Target sequence (Phage-Barnase-EndoU-ColicinE5/D-RelE like nuclease 3 domain-containing protein): MEFATVAKPGAISKVTGVDVRGFRHAVSNQSISHTLKRHGNPKVEAPRGQIAVTPKDFEKLPQIVRLGTVHAPEPHKSLLPRFVIKAEIDGIGYHYVGDVKAGKRRLDMVSLRMKKGSW

Starting sequence of the 66-residue minibinder: MSPREARTEAARATRIKIFLTQYLIDGNERLLAAGKAKEPRRTRRTVKALKAEKKAVKKFLARILS

In silico complex, binder last:
Amino acid sequence: MEFATVAKPGAISKVTGVDVRGFRHAVSNQSISHTLKRHGNPKVEAPRGQIAVTPKDFEKLPQIVRLGTVHAPEPHKSLLPRFVIKAEIDGIGYHYVGDVKAGKRRLDMVSLRMKKGSW
Amino acid sequence: MSPREARTEAARATRIKIFLTQYLIDGNERLLAAGKAKEPRRTRRTVKALKAEKKAVKKFLARILS
């Protein structure tokens, strides 16, 4: 499901090495389920200093990708170019991981993490 | 933010809300079909409420886009 045109194409292109002008941000059932499985349990997230993600939190995705700052990814196993967007909205810090699907001109959400304050 | 930009962002958020509502419907319907719902009557009521919410949110989106 495509939900926005890339807001910060220059910053994402710099981090990923791919010209992403005009690319579309997207989210899938699979990326939601993956995120909820990994980051949706408060008993797992609280010891990490993090807030468990709920389905409602994905309503923030348009704001996250518009307002957030673009960063290099942590060490990762993905074969796709990857970027991170960090945003703070109403005192909640979001850590959004995206992959570049260059052949589809798409920026796919991989995962979302939340904590109080900034990442 | 201009009124046009605010309407565009509202439409984006509303499309995600429709998508998330469908995600929850599908999850509950899978539990029912598998016989894994702890309280099947309550789960069916939840699905009915989610379908009604989806319909209302779709009407709101149509108003934004008109």
């Amino acid at each position: 499901m495509e939900f926005a045109t890339v807001a910060k194409p220059g910053a994402i292109s710099k981090v990923t090495g791919v010209d992403v002008r005009g690319f579309r941000h997207a989210v899938s059932n699979q990326s939601i389920s993956h995120t909820l499985k990994r980051h949706g349990n408060p008993k797992v997230e609280a010891p990490r200093g993090q807030i468990a993600v709920t389905p409602k939190d994905f309503e923030k995705l348009p704001q996250i990708v518009r307002l957030g700052t673009v960063h290099a990814p942590e060490p990762h196993k993905s074969l796709l170019p990857r970027f991170v967007i960090k945003a703070e909205i109403d005192g909640i810090g979001y850590h959004y991981v995206g992959d570049v699907k260059a052949g589809k001109r798409r920026l796919d959400m991989v995962s979302l993490r939340m904590k109080k304050g900034s990442w | 933010m201009s009124p046009r930009e605010a309407r565009t962002e509202a439409a984006r958020a509303t499309r995600i809300k429709i998508f998330l509502t469908q995600y929850l419907i599908d999850g509950n319907e899978r539990l029912l079909a598998a016989g894994k719902a702890k309280e099947p009557r309550r789960t069916r009521r939840t699905v009915k409420a989610l379908k009604a919410e989806k319909k209302a949110v779709k009407k709101f989106l149509a108003r934004i886009l008109s």

The site on the target combines strand residues (Met1, Phe3, Ala4, Val27), a helical stretch from Asn29 to Leu36, and helical residues from Pro55 to Arg66. The binder lays its first helix across this surface. All structures and binding changes here are computed predictions, not measurements. Each trial modifies the current lead, which is initially the starting design.

The first trial is Tyr23→Leu. The binder's tyrosine rests against target Asn29, Ile32 and Leu36 and hydrogen-bonds to Ser33. For this substitution, predicted binding is much lower. The variant cannot be placed reliably on the target, so its contacts are unknown. Leucine has neither the broad ring nor the hydroxyl, and either could be missed.

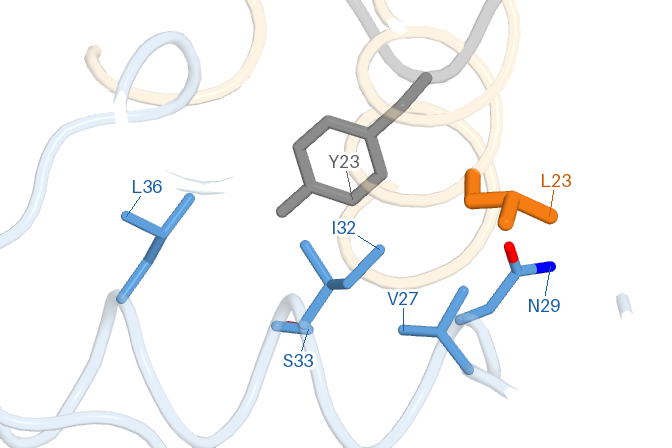
Tyr23→Leu, with the old side chain in gray, the new one in orange, and target residues including Asn29, Ile32, Ser33 and Leu36 in blue. Dashes in these pictures mark polar contacts in a single prediction; the text goes by what most predictions agree on, which may be fewer bonds.

Ala13→Ile enlarges a binder residue that only grazes target Pro62. If it is introduced, binding is expected to weaken sharply. The binder adopts a different pose, with Ile13 against target Asn29 and Ile32. The original arrangement probably has too little room for isoleucine here.

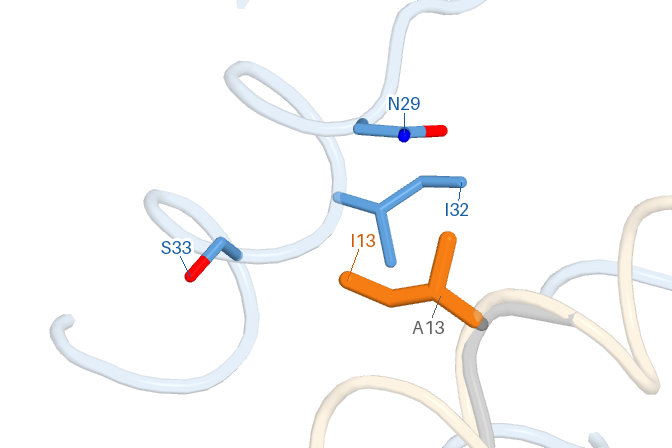
Ala13→Ile near target Asn29, Ile32 and Ser33, with the earlier binder overlaid on the variant's pose.

The next change to the binder is Phe19→Leu, at a ring that contacts target Met1, Val27, Ser28, Asn29 and Ile32. The modelled outcome is a steep decline in binding. No dependable pose emerges, but leucine may be too small to bridge the target's strands and helix as the ring does.

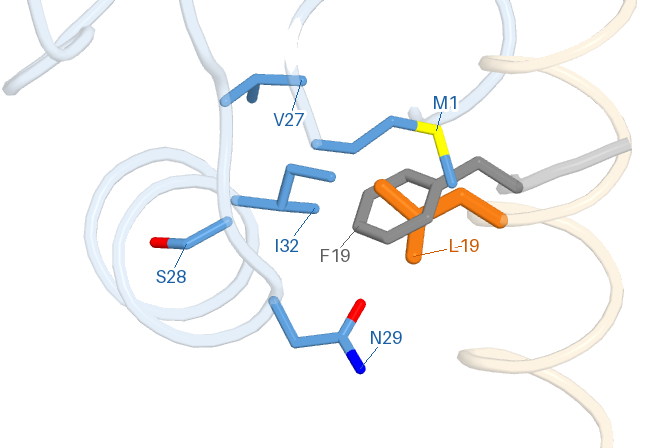
Phe19→Leu among target Met1, Val27, Ser28, Asn29 and Ile32.

Leu20→Arg replaces a binder side chain lying against target Pro55 and Phe58. It is a large predicted loss for binding, again without a trustworthy pose. A likely cause is the cost of burying a charged group on a nonpolar patch.

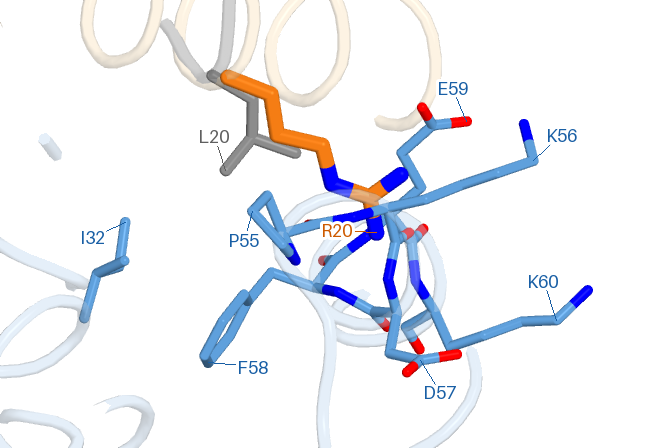
Leu20→Arg overlaid on the earlier design's pose, near target Pro55, Phe58 and Glu59.

Ile16→Leu moves the branch point of a binder side chain that touches target Met1, Phe3 and Pro62. For this substitution, computed binding is higher, and the variant becomes the current lead. Leu16 keeps the same partners. Binder Arg12 leaves target Pro62, hydrogen-bonds to Thr5 and approaches the like-charged Arg24. A subtle change in fit may be responsible, though these contacts offer no clear explanation.

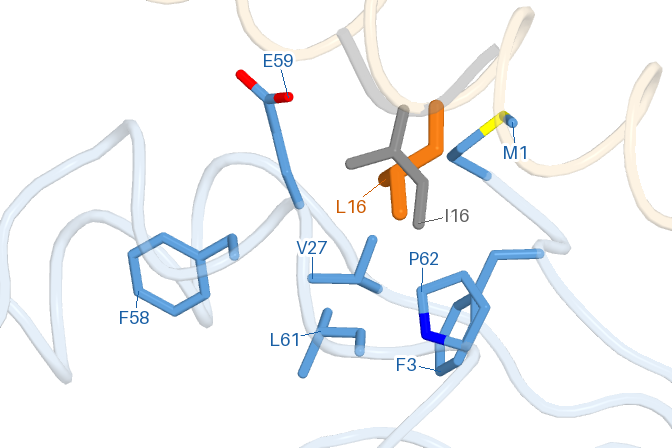
Ile16→Leu with target Met1, Phe3, Pro62 and their neighbours.

Leu24→Phe + Asn28→Tyr puts two aromatic rings on the binder helix. Leu24 touches target Pro55, while Asn28 has no lasting target contact. If the pair is introduced, binding is predicted to weaken greatly. Phe24 still meets Pro55 and Tyr28 finds no steady partner, so the contacts do not account for the loss, and neither substitution can be blamed alone.

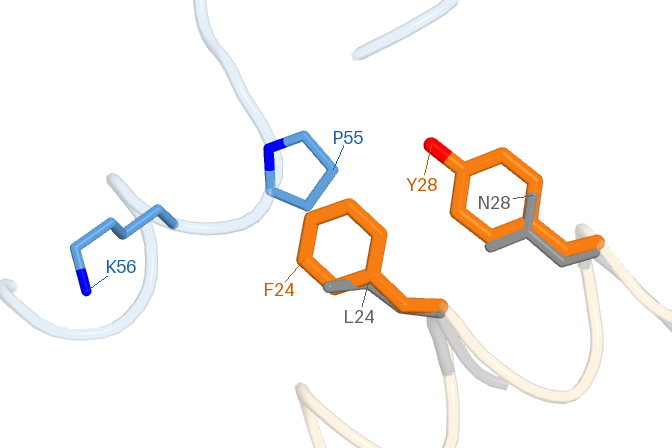
Leu24→Phe + Asn28→Tyr, shown with target Pro55 and Lys56.

Another paired change is made to the binder: Arg12→Gln + Leu20→Ile. In the current lead, Arg12 touches target Phe3, hydrogen-bonds to Thr5 and sits near Arg24, while Leu20 contacts target Phe58 and Glu59. The predicted outcome is an improvement, and both substitutions join Leu16 in the current lead.

Gln12 lies against target Phe3, Ala4 and Pro62 and hydrogen-bonds to the Phe3 backbone, and Ile20 adds target Pro55 to that position's partners. Binder Glu9 and Leu16 reach target Gln63 and Leu61 respectively, although binder Lys17 nears the like-charged target Lys56. Relief of repulsion at position 12 and a better nonpolar fit at position 20 are both plausible, but the trial does not separate them.

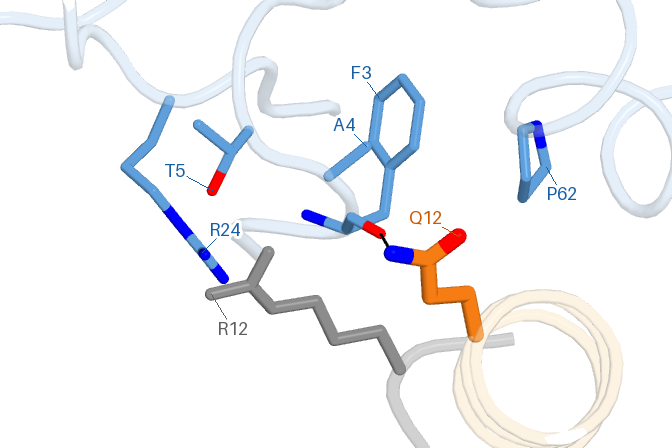
Arg12→Gln with target Phe3, Ala4, Thr5, Arg24 and Pro62.

Ala13→Thr + Leu24→Lys alters a binder alanine that brushes target Glu59 and Pro62, and the leucine on target Pro55. The pair is roughly binding-neutral in the prediction and is not carried forward. Both new residues keep the old contacts. Binder Gln12 loses its hold on target Phe3, and binder Lys17 is no longer close to target Lys56. Threonine seems small enough for position 13, and lysine's methylene chain may stand in for leucine against the proline.

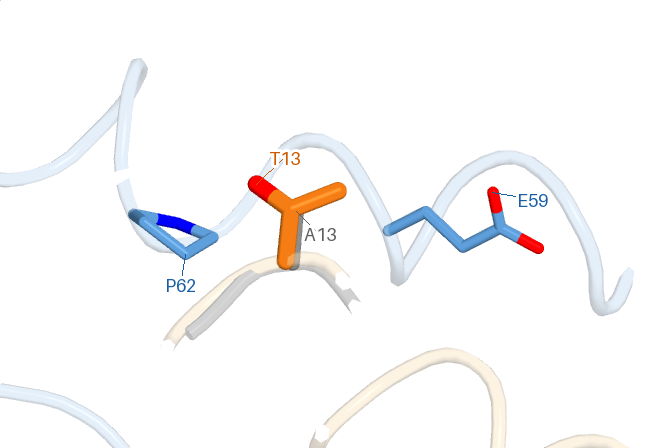
Ala13→Thr beside target Glu59 and Pro62.

Phe19→Leu is now tried on the current lead, where the ring contacts target Met1, Val27, Ser28 and Ile32. For this substitution, modelled binding is far lower. Leu19 reaches only target Met1, and binder Gln12 and Ile20 lose target Ala4 and Glu59 respectively. The same result in two backgrounds suggests that the ring's reach helps seat the whole helix.

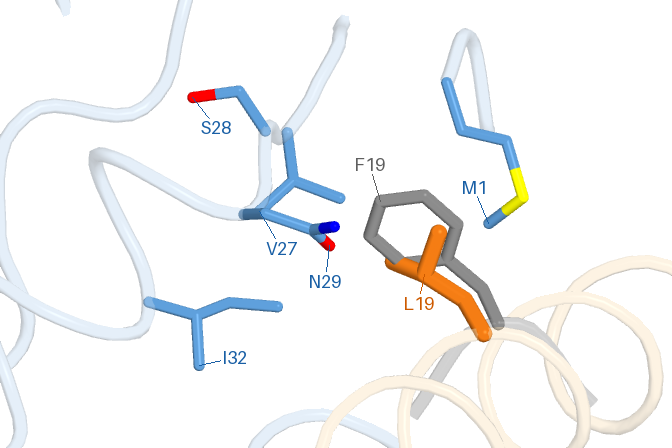
Phe19→Leu with target Met1, Val27, Ser28, Asn29 and Ile32.

Tyr23→Arg exchanges the binder ring that lies on target Asn29, Ile32 and Leu36 and hydrogen-bonds to Ser33. If arginine is introduced, binding is expected to weaken. Arg23 hydrogen-bonds to target Ser33 and the Asn29 backbone and touches Ile32, but misses Leu36. Binder Phe19, Ile20 and Leu24 also lose some packing. Hydrogen bonds apparently cannot make up for the ring's flat nonpolar surface.

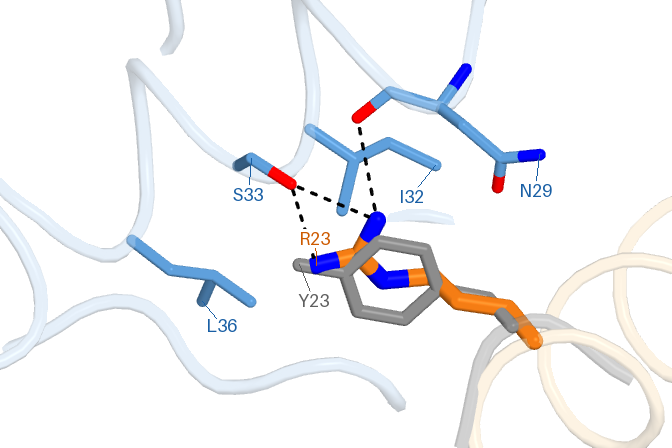
Tyr23→Arg with target Asn29, Ile32, Ser33 and Leu36.

A change is made in the binder's N-terminal loop: Met1→Lys, where the methionine leans on target Arg66. The computed outcome is a decline in binding. Lys1 puts a positive charge beside that arginine, so repulsion is the likely cause. Binder Glu9 also loses target Gln63, and binder Gln12 loses target Ala4 and its bond to the Phe3 backbone.

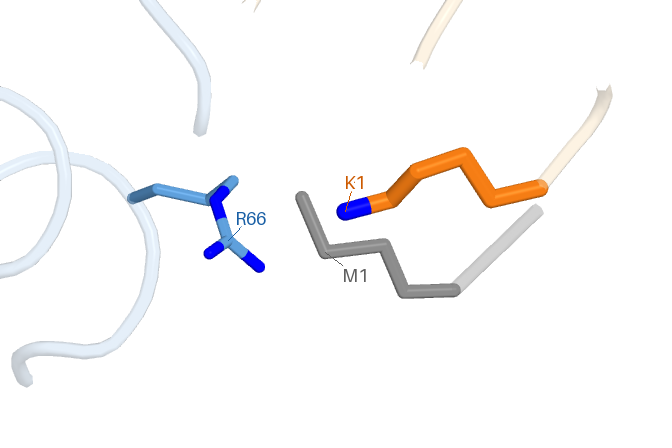
Binder Met1→Lys next to target Arg66.

Gln12→Val replaces the binder residue that contacts target Phe3, Ala4 and Pro62 and hydrogen-bonds to the Phe3 backbone. It is a heavy predicted loss for binding. Val12 touches only Phe3, and binder Leu16 parts from target Leu61. Valine's short reach and lower helix propensity may matter more than the missing hydrogen bond, which also disappears with Ala13→Thr + Leu24→Lys at no evident cost.

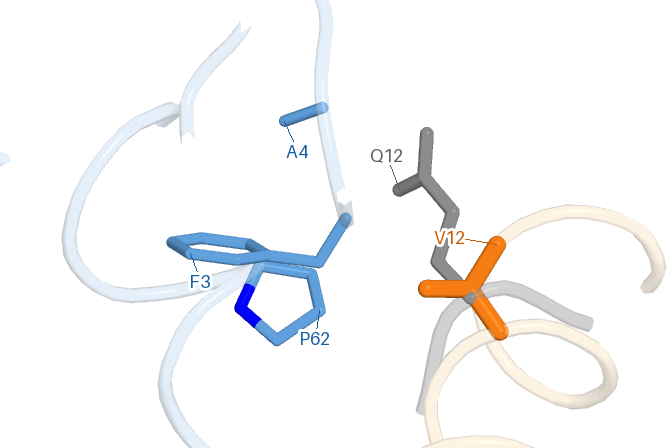
Gln12→Val with target Phe3, Ala4 and Pro62.

Arg15→Ala shortens a binder side chain that lies against target Met1. For this substitution, predicted binding is about steady, and the current lead keeps its arginine. Ala15 makes only glancing contact with target Met1, and binder Gln12 again loses its hydrogen bond to target Phe3. Neither interaction appears essential.

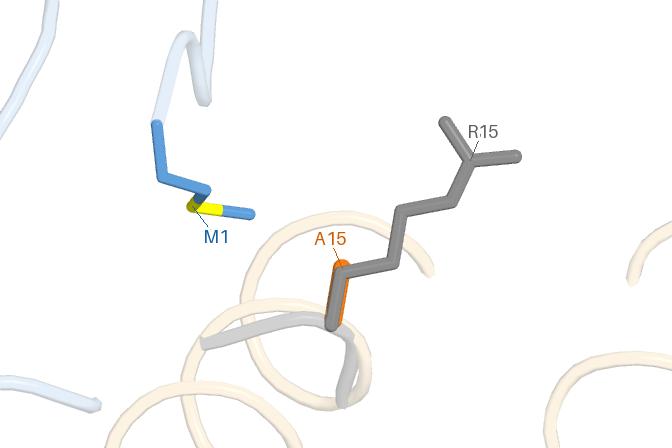
Arg15→Ala beside target Met1.

Tyr23→Asp places an acidic residue where the binder's ring meets target Asn29, Ile32 and Leu36 and its hydroxyl bonds to Ser33. If it is introduced, modelled binding weakens. Asp23 retains only Asn29. Binder Phe19 trades target Val27 for Asn29, and binder Gln12 loses target Ala4 and the bond to Phe3. Aspartate is probably too short and polar to cover Ile32 and Leu36, although the contacts do not explain why leucine fares worse still in the starting design.

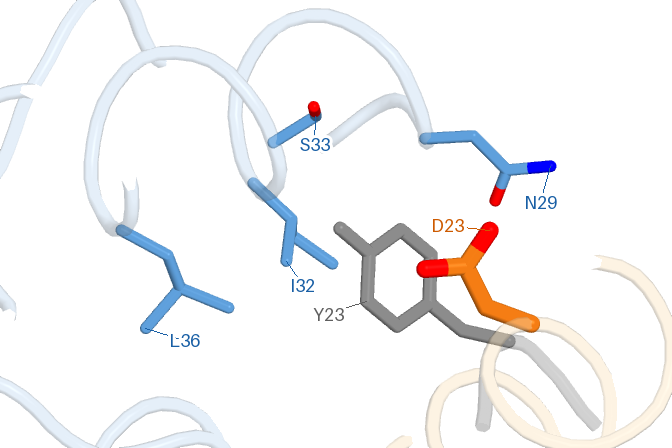
Tyr23→Asp with target Asn29, Ile32, Ser33 and Leu36.

The change Leu16→Ile restores the binder's starting residue at a position now touching target Met1, Phe3, Leu61 and Pro62. The predicted outcome is an improvement in binding, and this variant becomes the current lead. Ile16 keeps those partners and adds target Phe58, while binder Ile20 gains target Ile32. Binder Gln12 lets go of target Phe3, and binder Lys17 is no longer near target Lys56. Since the opposite swap helps in the starting design, the better isomer seems to depend on its neighbours: positions 12 and 20, a helical turn to either side, have both changed since then.

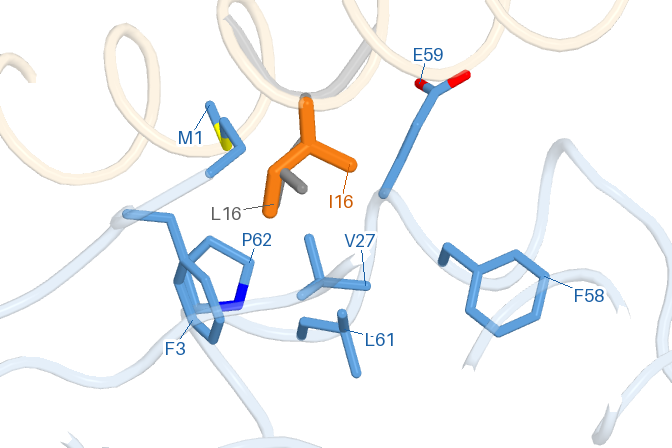
Leu16→Ile with target Met1, Phe3, Phe58, Leu61 and Pro62.

Glu9→Asp + Ala13→Gly trims two binder residues. Glu9 touches target Gln63 and forms a salt bridge with Arg66, while Ala13 skims target Glu59 and Pro62. The pair is a large computed loss for binding. Asp9 keeps the salt bridge but loses Gln63, and Gly13 only brushes Pro62. Binder Met1 leaves target Arg66 and binder Arg15 leaves target Met1, though Gln12 regains its hydrogen bond. Both new residues favor helices less than those they replace, which may contribute, but their effects cannot be separated.

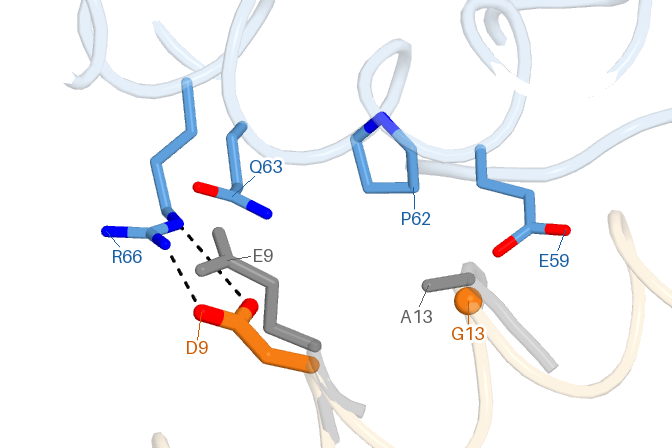
Glu9→Asp + Ala13→Gly with target Glu59, Pro62, Gln63 and Arg66.

Ile16→Tyr + Tyr23→Ile swaps two binder residues. Ile16 sits among target Met1, Phe3, Phe58, Leu61 and Pro62, and Tyr23 lies along target Asn29, Ile32, Ser33 and Leu36, hydrogen-bonding to the serine. For this pair, predicted binding is much lower. The pose changes, with Tyr16 on target Ile32 and Ile23 on target Pro55, Phe58 and Glu59. Crowding at position 16, loss of the ring at position 23, or both could displace the helix.

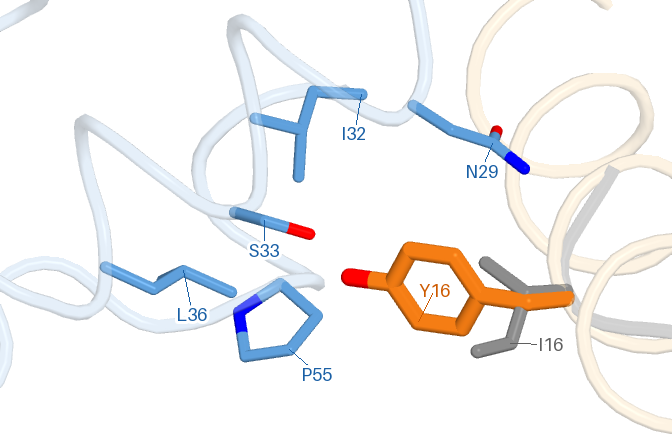
Ile16→Tyr with target Asn29, Ile32, Ser33, Leu36 and Pro55, with the earlier binder overlaid on the variant's pose.

The best design overall is the one from the Leu16→Ile trial. It differs from the start only by Arg12→Gln + Leu20→Ile, is predicted to bind far better, and has a confidently modelled interface.

Final sequence: MSPREARTEAAQATRIKIFITQYLIDGNERLLAAGKAKEPRRTRRTVKALKAEKKAVKKFLARILS

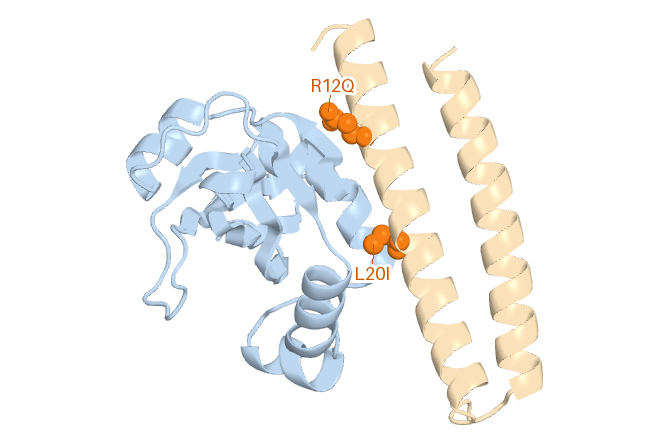
The final complex, with the target in pale blue, the binder in pale orange, and side chains that differ from the start as orange spheres.

Against this target, the predictions favor a helix with a nonpolar face built from binder positions 16, 19, 20 and 23. Branched aliphatic residues suit positions 16 and 20, which together cover target Phe3, Pro55, Phe58, Leu61 and Pro62, and isoleucine at both ranks best alongside Gln12. Phenylalanine at position 19 spans target Met1, Val27 and Ile32, while tyrosine at position 23 supplies a ring for target Ile32 and Leu36 and a hydroxyl for Ser33.

Around this core, the predictions favor a long, neutral residue such as glutamine at binder position 12, a small one such as alanine at 13, and Glu9 and an uncharged Met1 facing target Arg66. Binder position 15 appears tolerant, and position 24 accepts lysine when paired with Thr13. They disfavor leucine at 19, any of the tested replacements at 23, positive charge at 1 or 20, valine at 12 and isoleucine at 13. Phe24 with Tyr28, Asp9 with Gly13, and Tyr16 with Ile23 are disfavored as pairs.